Researcher: This site on a STAS domain-containing protein mixes greasy helical side chains with charged ones, next to a strand. How does an antibody cover the nonpolar parts while satisfying the polar groups?

The target: MSMQWDFERHGEAGVLRLSGFLGERSAQRFQGAFDWALARCTGPVVIDMSALAGCSRDGEAAIAHAAGRLPAGRGPLLLCGPTAEVADLLHTCEALHLVRVVPDLATALAAGDGPA

The starting Fv, numbered sequentially along each chain: VH: QVQLQESGPGLVKPSETLSLTCTVSGGSTVADIIMLGWIRQPPGKGLEWIGSILSGVTTYYNPSLKSRVTISVDTSKNQFSLKMNSMTAADTAVYYCARRAVIPLSENTYTFSTYFDYWGQGTLVTVSS VL: QSALTQPPSVSGAPGQRVAISCTGSSANIGDDYDVHWYQQLPRTAPKLLIYGNNNRPSGVPDRFSGSQSGTSASLVITGLQPEDEADYFCQSEENGFTSVVFGTGTKVTVL

In silico complex, binder last:
Amino acid sequence: MSMQWDFERHGEAGVLRLSGFLGERSAQRFQGAFDWALARCTGPVVIDMSALAGCSRDGEAAIAHAAGRLPAGRGPLLLCGPTAEVADLLHTCEALHLVRVVPDLATALAAGDGPA
Amino acid sequence: QVQLQESGPGLVKPSETLSLTCTVSGGSTVADIIMLGWIRQPPGKGLEWIGSILSGVTTYYNPSLKSRVTISVDTSKNQFSLKMNSMTAADTAVYYCARRAVIPLSENTYTFSTYFDYWGQGTLVTVSS
Amino acid sequence: QSALTQPPSVSGAPGQRVAISCTGSSANIGDDYDVHWYQQLPRTAPKLLIYGNNNRPSGVPDRFSGSQSGTSASLVITGLQPEDEADYFCQSEENGFTSVVFGTGTKVTVL
């Protein structure tokens, strides 16, 4: 199962919606999608994981790498809607201080509007 | 409508640096072009992608050319630029700039798939002593 | 940098059907990257003909169609016209949109 993505701007924030599986084979596809999101919005970036079927350790590493590339002032990388299994994986992420996991997109967009 | 026009020397000596510009017109500016690519075509041959710039984020290069290519943008002159060092006879080609576009799903929603929807007319660069 | 493989030439009489193959690999077409097609008339720049495997931009006649399966794609021209004599290139992507690969090109001759 290949990872697919789309992108939608919500005000200053950009929402990158993922589907399929994020792992070793799709990590570079994810990095390209993240580059697009960085170019198409000026505020926070939200990764919507609600349609993502799975994420491996290589997928987690790709997310961590993207979080480290987010410019200062655009806040932590916002991750919304992961399955319980994926959320557990993200909880053990070494770059946990660079991401913020929230339950859904509405919460992510509200968090992006708030003060840091 | 977006219009692109390549400019630069038609003749370059071996070992020298090629400098080309791509001027945006037709009611558009470099700010309206999110991603621009450079492509070349040796006479009678196929198309070779040189690189693309995603403005304000990064530049992507053909791995076989990466060591000697630089792509940049100058907003004050409304131009994109290509520099290629250490030119040889094998670099003789028509050089194109082209806008690299994505397929929109709706006004603010896109999916990943990129193609070159507007091309400049091309400029022939000959490398000869 | 890899290239997509196309036949060097194809030919047909006016009114006939011709097909141009575009063969890639598991790194590009086989990894769900779309295939796009360009027409290059003599002494002109390439022009977008098909994008996203099978979509025609405005102004492209419906006798041009594209398809993709596995690691390959195909451009079909039905009702071949004299003005279709041109070079045709396919294009796909690798490693997200960070690498572009072009096909080797096919000359279409109208007999």
């Amino acid at each position: 199962m290949s990872m697919q993505w789309d992108f939608e701007r919500h005000g200053e924030a950009g929402v990158l919606r993922l589907s399929g599986f994020l792992g070793e084979r799709s990590a570079q596809r994810f990095q390209g999608a993240f580059d697009w999101a960085l170019a198409r919005c000026t505020g926070p970036v939200v990764i919507d994981m609600s349609a993502l079927a799975g994420c491996s350790r290589d997928g987690e590493a790709a997310i961590a790498h993207a979080a480290g590339r987010l410019p200062a002032g655009r806040g932590p990388l916002l991750l919304c809607g992961p399955t319980a299994e994926v959320a557990d994986l993200l909880h053990t992420c070494e770059a946990l201080h660079l991401v913020r996991v929230v339950p859904d997109l509405a919460t992510a967009l509200a968090a992006g509007d708030g003060p840091a | 409508q977006v219009q692109l026009q390549e400019s630069g020397p038609g003749l370059v000596k071996p070992s020298e640096t090629l400098s080309l510009t791509c001027t945006v017109s037709g009611g558009s500016t470099v700010a309206d072009i999110i991603m621009l690519g450079w492509i070349r075509q040796p006479p009678g041959k196929g198309l070779e992608w040189i690189g693309s710039i995603l403005s304000g984020v990064t530049t992507y290069y053909n791995p076989s050319l990466k060591s000697r290519v630089t792509i940049s943008v100058d907003t004050s002159k409304n131009q994109f630029s290509l520099k290629m060092n250490s030119m040889t006879a094998a670099d003789t080609a028509v050089y194109y700039c082209a806008r690299r576009a994505v397929i929109p799903l709706s006004e603010n929603t896109y999916t990943f798939s990129t193609y070159f929807d507007y091309w400049g007319q091309g400029t022939l660069v000959t490398v000869s002593s | 940098q890899s290239a997509l493989t196309q036949p060097p030439s194809v030919s047909g009489a006016p009114g006939q059907r011709v097909a141009i193959s575009c063969t890639g690999s598991s790194a590009n077409i086989g990894d769900d990257y779309d295939v796009h097609w360009y027409q290059q008339l003599p002494r002109t720049a390439p022009k977008l003909l098909i994008y996203g495997n099978n979509n025609r931009p405005s102004g492209v006649p419906d006798r041009f169609s594209g398809s993709q399966s596995g690691t390959s794609a195909s451009l079909v021209i039905t009702g071949l016209q004299p003005e279709d004599e041109a070079d045709y290139f396919c294009q796909s992507e690798e490693n997200g949109f960070t690498s572009v690969v072009f096909g080797t090109g096919t000359k279409v001759t109208v007999l």

Modeller: Every structure and outcome here is a model's prediction, not a measurement. At the start, heavy-chain I34, M35, L54 and V102 and light-chain F97 surround target W36. CDR-H3 runs along the target's strand, while CDR-L1 meets target R25 and R29.

Researcher: What do heavy-chain L54H and light-chain N95L do?

Modeller: The variant is far less likely to bind, by the model. In CDR-H2, L54 rests on target D35, W36 and A39; in CDR-L3, N95 lies against target Q28. Polar histidine may suit its patch badly, but with no reliable pose, neither mutation can be singled out.

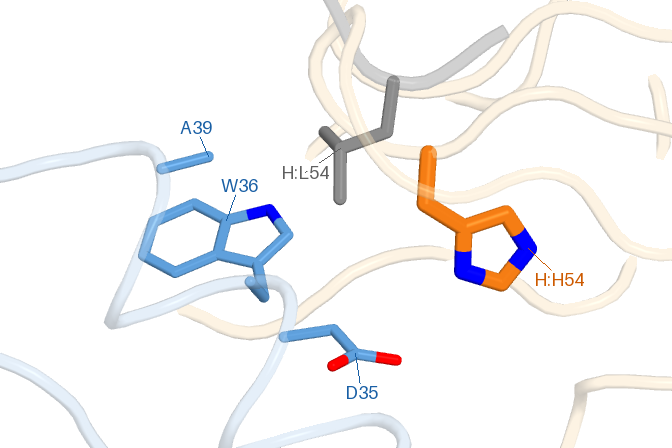
Heavy-chain L54H near target D35, W36 and A39, with the old side chain gray, the new orange and the target blue. Dashes in these pictures mark polar contacts in a single prediction; only those that persist from model to model count as bonds in the text.

Researcher: And heavy-chain I34M, V102L and Y110R?

Modeller: They give a much poorer predicted binder, with no dependable placement. I34 and V102 flank target W36, while Y110 hydrogen-bonds to target R40 and the F7 backbone. An arginine facing R40 could be repelled.

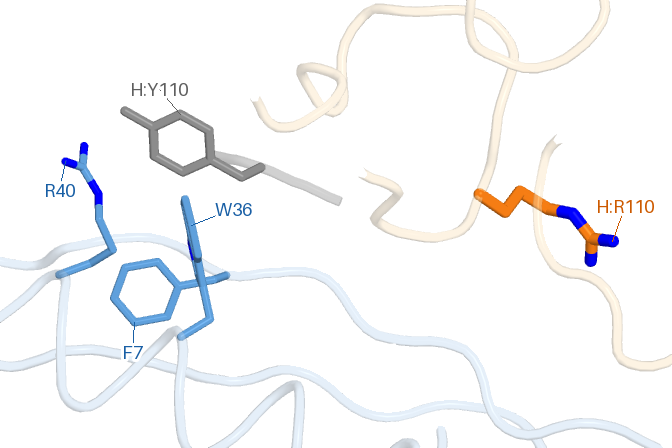
Heavy-chain Y110R overlaid on the parent's pose, with target F7, W36 and R40.

Researcher: How about heavy-chain I34L with T111R?

Modeller: The pair underperforms in silico. The mutations reshape a CDR-H1 contact with target W36 and enlarge a CDR-H3 residue that grazes target W5 and D6. The pose is too uncertain to explain the decline.

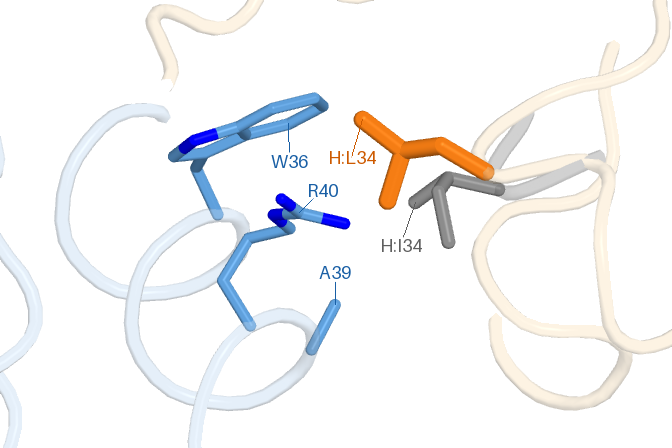
Heavy-chain I34L overlaid on the parent's pose, with target W36, A39 and R40.

Researcher: What about heavy-chain T58S, Y110W and T111R?

Modeller: This variant is predicted to bind more tightly and becomes the parent. W110 keeps the backbone bond to target F7 and trades the R40 hydrogen bond for packing on F7 and R40, plausibly through its broader ring. R111 hydrogen-bonds to target Q4, while S58 still just brushes D35. Heavy-chain F112 gains a backbone bond to target W5, though heavy-chain M35 leaves W36 and light-chain D31 loses its R29 salt bridge. The credit belongs to the set.

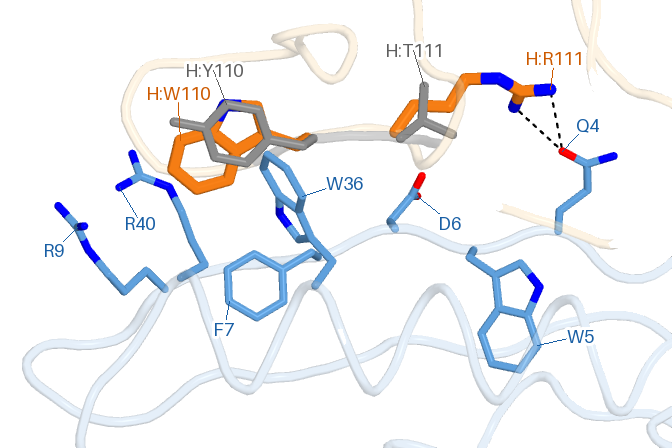
Heavy-chain Y110W and T111R among target Q4, W5, D6, F7, R9, W36 and R40.

Researcher: What does light-chain D31F do?

Modeller: Predicted binding is far weaker. D31 forms a salt bridge with target R25 and a backbone hydrogen bond to R29. No convincing pose emerges, but phenylalanine presumably leaves this basic patch short of a charged partner.

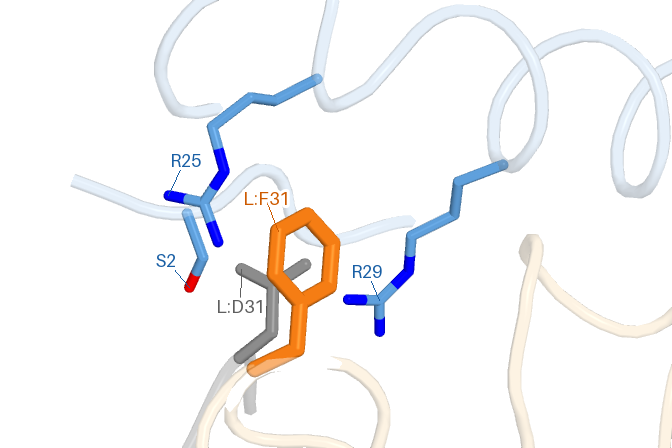
Light-chain D31F overlaid on the parent's pose, with target S2, R25 and R29.

Researcher: Take heavy-chain W110Y with light-chain Y33D and N95D.

Modeller: The model finds binding much less likely and settles on no pose. The mutations shrink the ring against target F7 and R40, remove the ring on R29 and put a charge by Q28. Added acids near R29 apparently do not compensate.

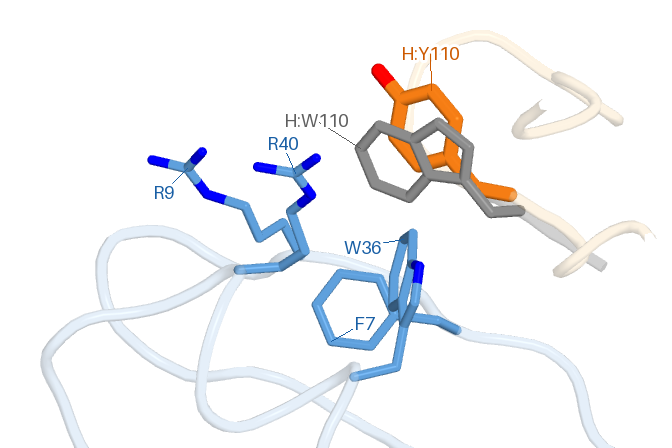
Heavy-chain W110Y with target F7, R9, W36 and R40.

Researcher: And heavy-chain V102F and N108F with light-chain G96I?

Modeller: That is a poorer predicted binder. F102 stays on target W36, F108 adds packing on R9 while keeping its backbone bond, and I96 presses against R29. Light-chain D31 regains the R29 salt bridge, but heavy-chain R111 loses its Q4 hydrogen bond. Extra nonpolar contact need not mean a better fit.

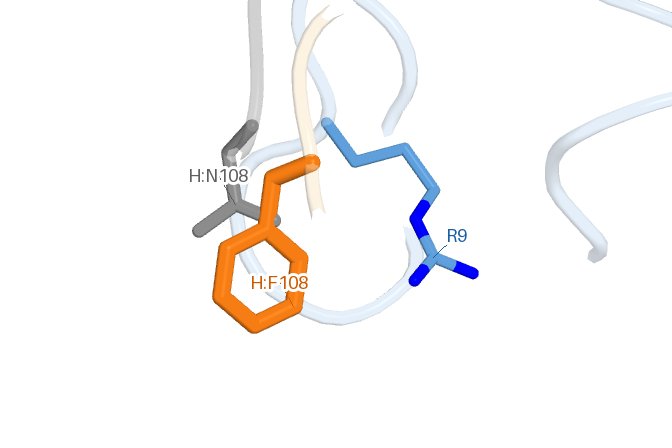
Heavy-chain N108F beside target R9.

Researcher: What happens with heavy-chain S58R and V102A plus light-chain D32P?

Modeller: The variant badly underperforms in silico and has no trustworthy pose. Arginine arrives near target D35, alanine offers W36 less surface, and proline could distort CDR-L1 where D32 touches target S2. Any of these might be responsible.

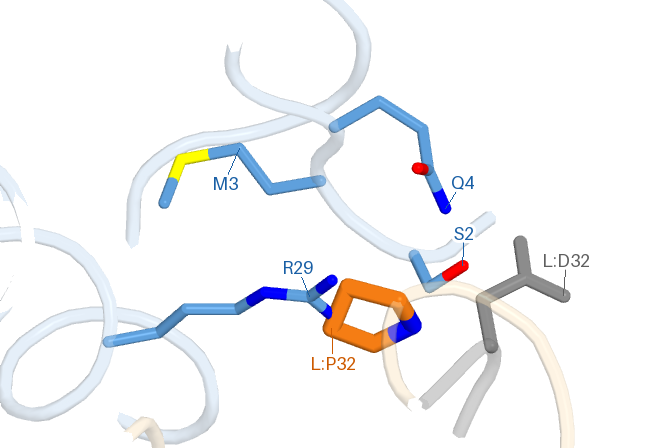
Light-chain D32P overlaid on the parent's pose, with target S2, M3, Q4 and R29.

Researcher: How do heavy-chain S58P, L105F and F112I fare?

Modeller: They are predicted to weaken binding. P58 leans on target D35, while F105 finds no lasting contact. I112 still touches target W5 and W36 but loses A33 and the backbone bond to W5. The pose moves: heavy-chain N108 releases target R9, and W110 switches its backbone bond from target F7 to W5. This slipped strand pairing may be the cost.

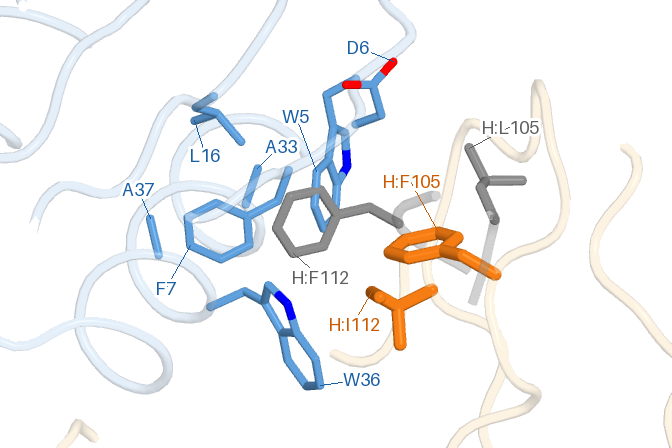
Heavy-chain F112I and L105F with target W5, D6, F7, L16, A33, W36 and A37.

Researcher: And heavy-chain S58T, R111T and F112L?

Modeller: The result is a far poorer predicted binder. T58 remains marginal at target D35, T111 gives up the Q4 hydrogen bond, and L112 touches W5 and W36 without the W5 backbone bond. A looser hold on the strand is the likely explanation.

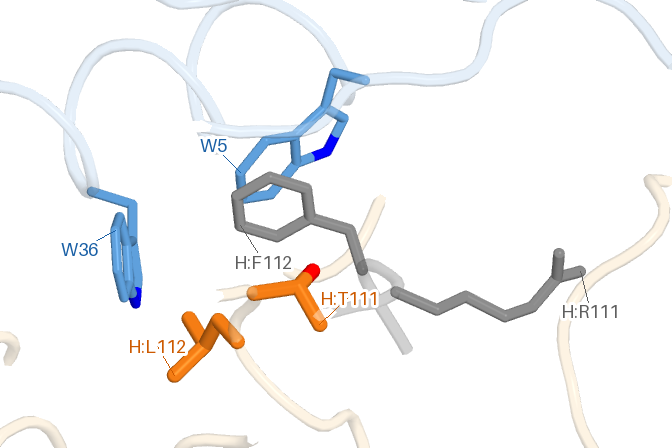
Heavy-chain F112L and R111T near target W5 and W36, with the parent overlaid on the new pose.

Researcher: What about heavy-chain S55Y with light-chain N95G?

Modeller: By the model, this variant is more likely to bind, so it becomes the parent. Y55, like the serine, only skims target A39, and G95 gives up the packing on Q28. Light-chain D31 recovers its salt bridge to target R29, and Y33 hydrogen-bonds to that arginine, perhaps because glycine makes room. However, heavy-chain N108 and W110 lose their backbone bonds to target R9 and F7, so the contacts explain the gain only partly.

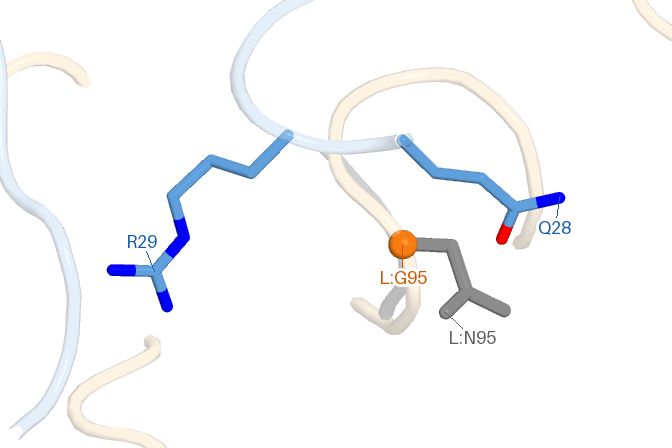
Light-chain N95G near target Q28 and R29.

Researcher: What does heavy-chain S58Y do?

Modeller: It is predicted to bind much more weakly. Serine scarcely reaches target D35, whereas tyrosine lies on D35 and L38. Neighbouring heavy-chain V57 loses its packing on target D35, L38 and A39, suggesting that the ring pries it off the helix.

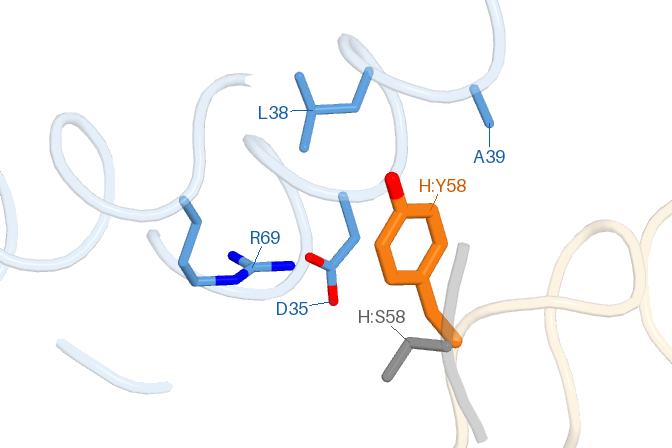
Heavy-chain S58Y with target D35, L38, A39 and R69.

Researcher: And heavy-chain F112S?

Modeller: It far outperforms the parent in silico and replaces it. Phenylalanine packs on target W5 and W36. Serine gives up W36 but keeps the W5 packing and backbone bond, and adds hydrogen bonds to Q4 and W5. Heavy-chain N108 also re-engages target R9 through backbone and side chain. A small hydroxyl side chain seems to seat the loop on the strand, which isoleucine and leucine may fail to do.

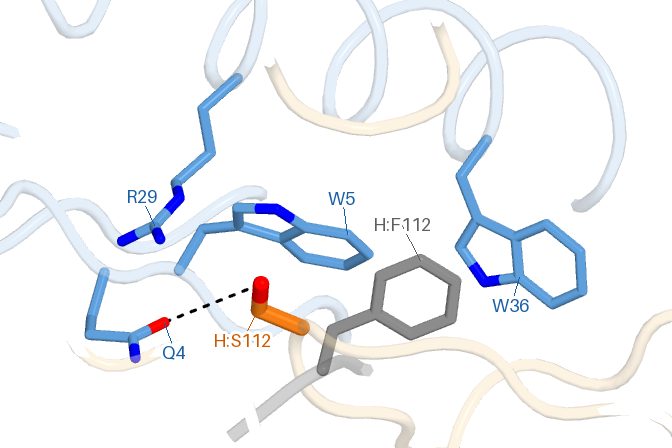
Heavy-chain F112S with target Q4, W5, R29 and W36.

Researcher: How does heavy-chain I34L do alone?

Modeller: Predicted binding is essentially unchanged, and the parent stays. Leucine keeps isoleucine's contacts with target W36 and R40 and adds A39. In this parent, either branched shape appears to fit.

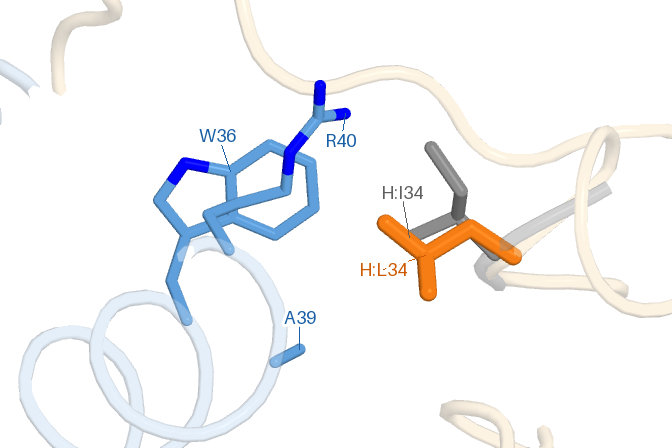
Heavy-chain I34L with target W36, A39 and R40.

Researcher: What about heavy-chain S58E and T109G with light-chain T98I?

Modeller: The variant is less likely to bind, by the model. E58 puts negative charge beside target D35, G109 loses threonine's faint contact with the strand, and I98 settles on Q28. Heavy-chain N108 lets go of target R9. Repulsion and a floppier CDR-H3 could both outweigh the added packing.

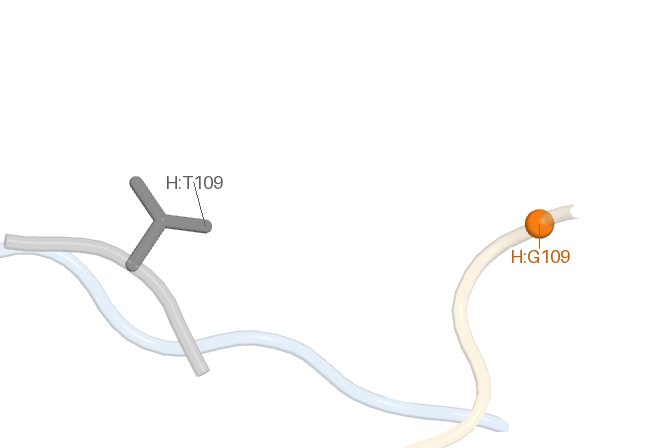
Heavy-chain T109G, with the parent overlaid on the new pose.

Researcher: Which design is best overall?

Modeller: The one carrying heavy-chain S55Y, T58S, Y110W, T111R and F112S with light-chain N95G. It is a far better predicted binder than the start, with a confidently modelled interface.

Its sequence: VH: QVQLQESGPGLVKPSETLSLTCTVSGGSTVADIIMLGWIRQPPGKGLEWIGSILYGVSTYYNPSLKSRVTISVDTSKNQFSLKMNSMTAADTAVYYCARRAVIPLSENTWRSSTYFDYWGQGTLVTVSS VL: QSALTQPPSVSGAPGQRVAISCTGSSANIGDDYDVHWYQQLPRTAPKLLIYGNNNRPSGVPDRFSGSQSGTSASLVITGLQPEDEADYFCQSEEGGFTSVVFGTGTKVTVL

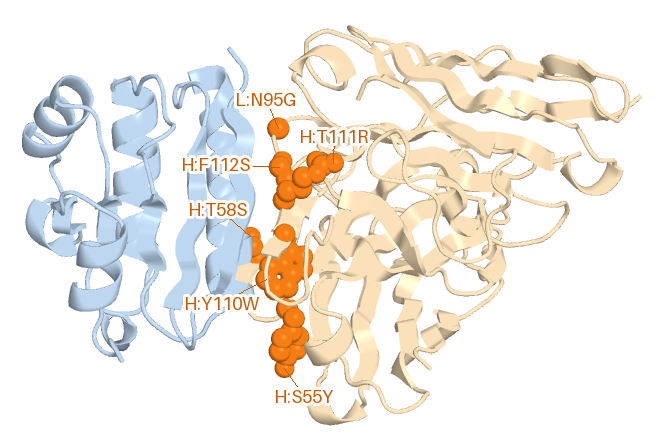
The final complex, with the target pale blue, the binder pale orange and side chains that differ from the start as orange spheres.

Researcher: So what does this target want?

Modeller: The predictions favor nonpolar cover on the helix around target W36, from heavy-chain I34, L54, V57 and V102 and light-chain F97, with heavy-chain Y60 hydrogen-bonding to target D35. Along the strand, they favor backbone pairing from heavy-chain N108, W110 and S112 to target R9, F7 and W5. The clearest single preference is a small polar side chain at 112. Heavy-chain W110 and R111, the latter against target D6, have support only in combination. Near target S2, Q4 and R29, they favor keeping light-chain D31, D32 and Y33 as hydrogen-bonding partners.

They disfavor a hydrophobic ring at light-chain 31, bulk and possibly negative charge at heavy-chain 58, and packing gained by pulling CDR-H3 out of register.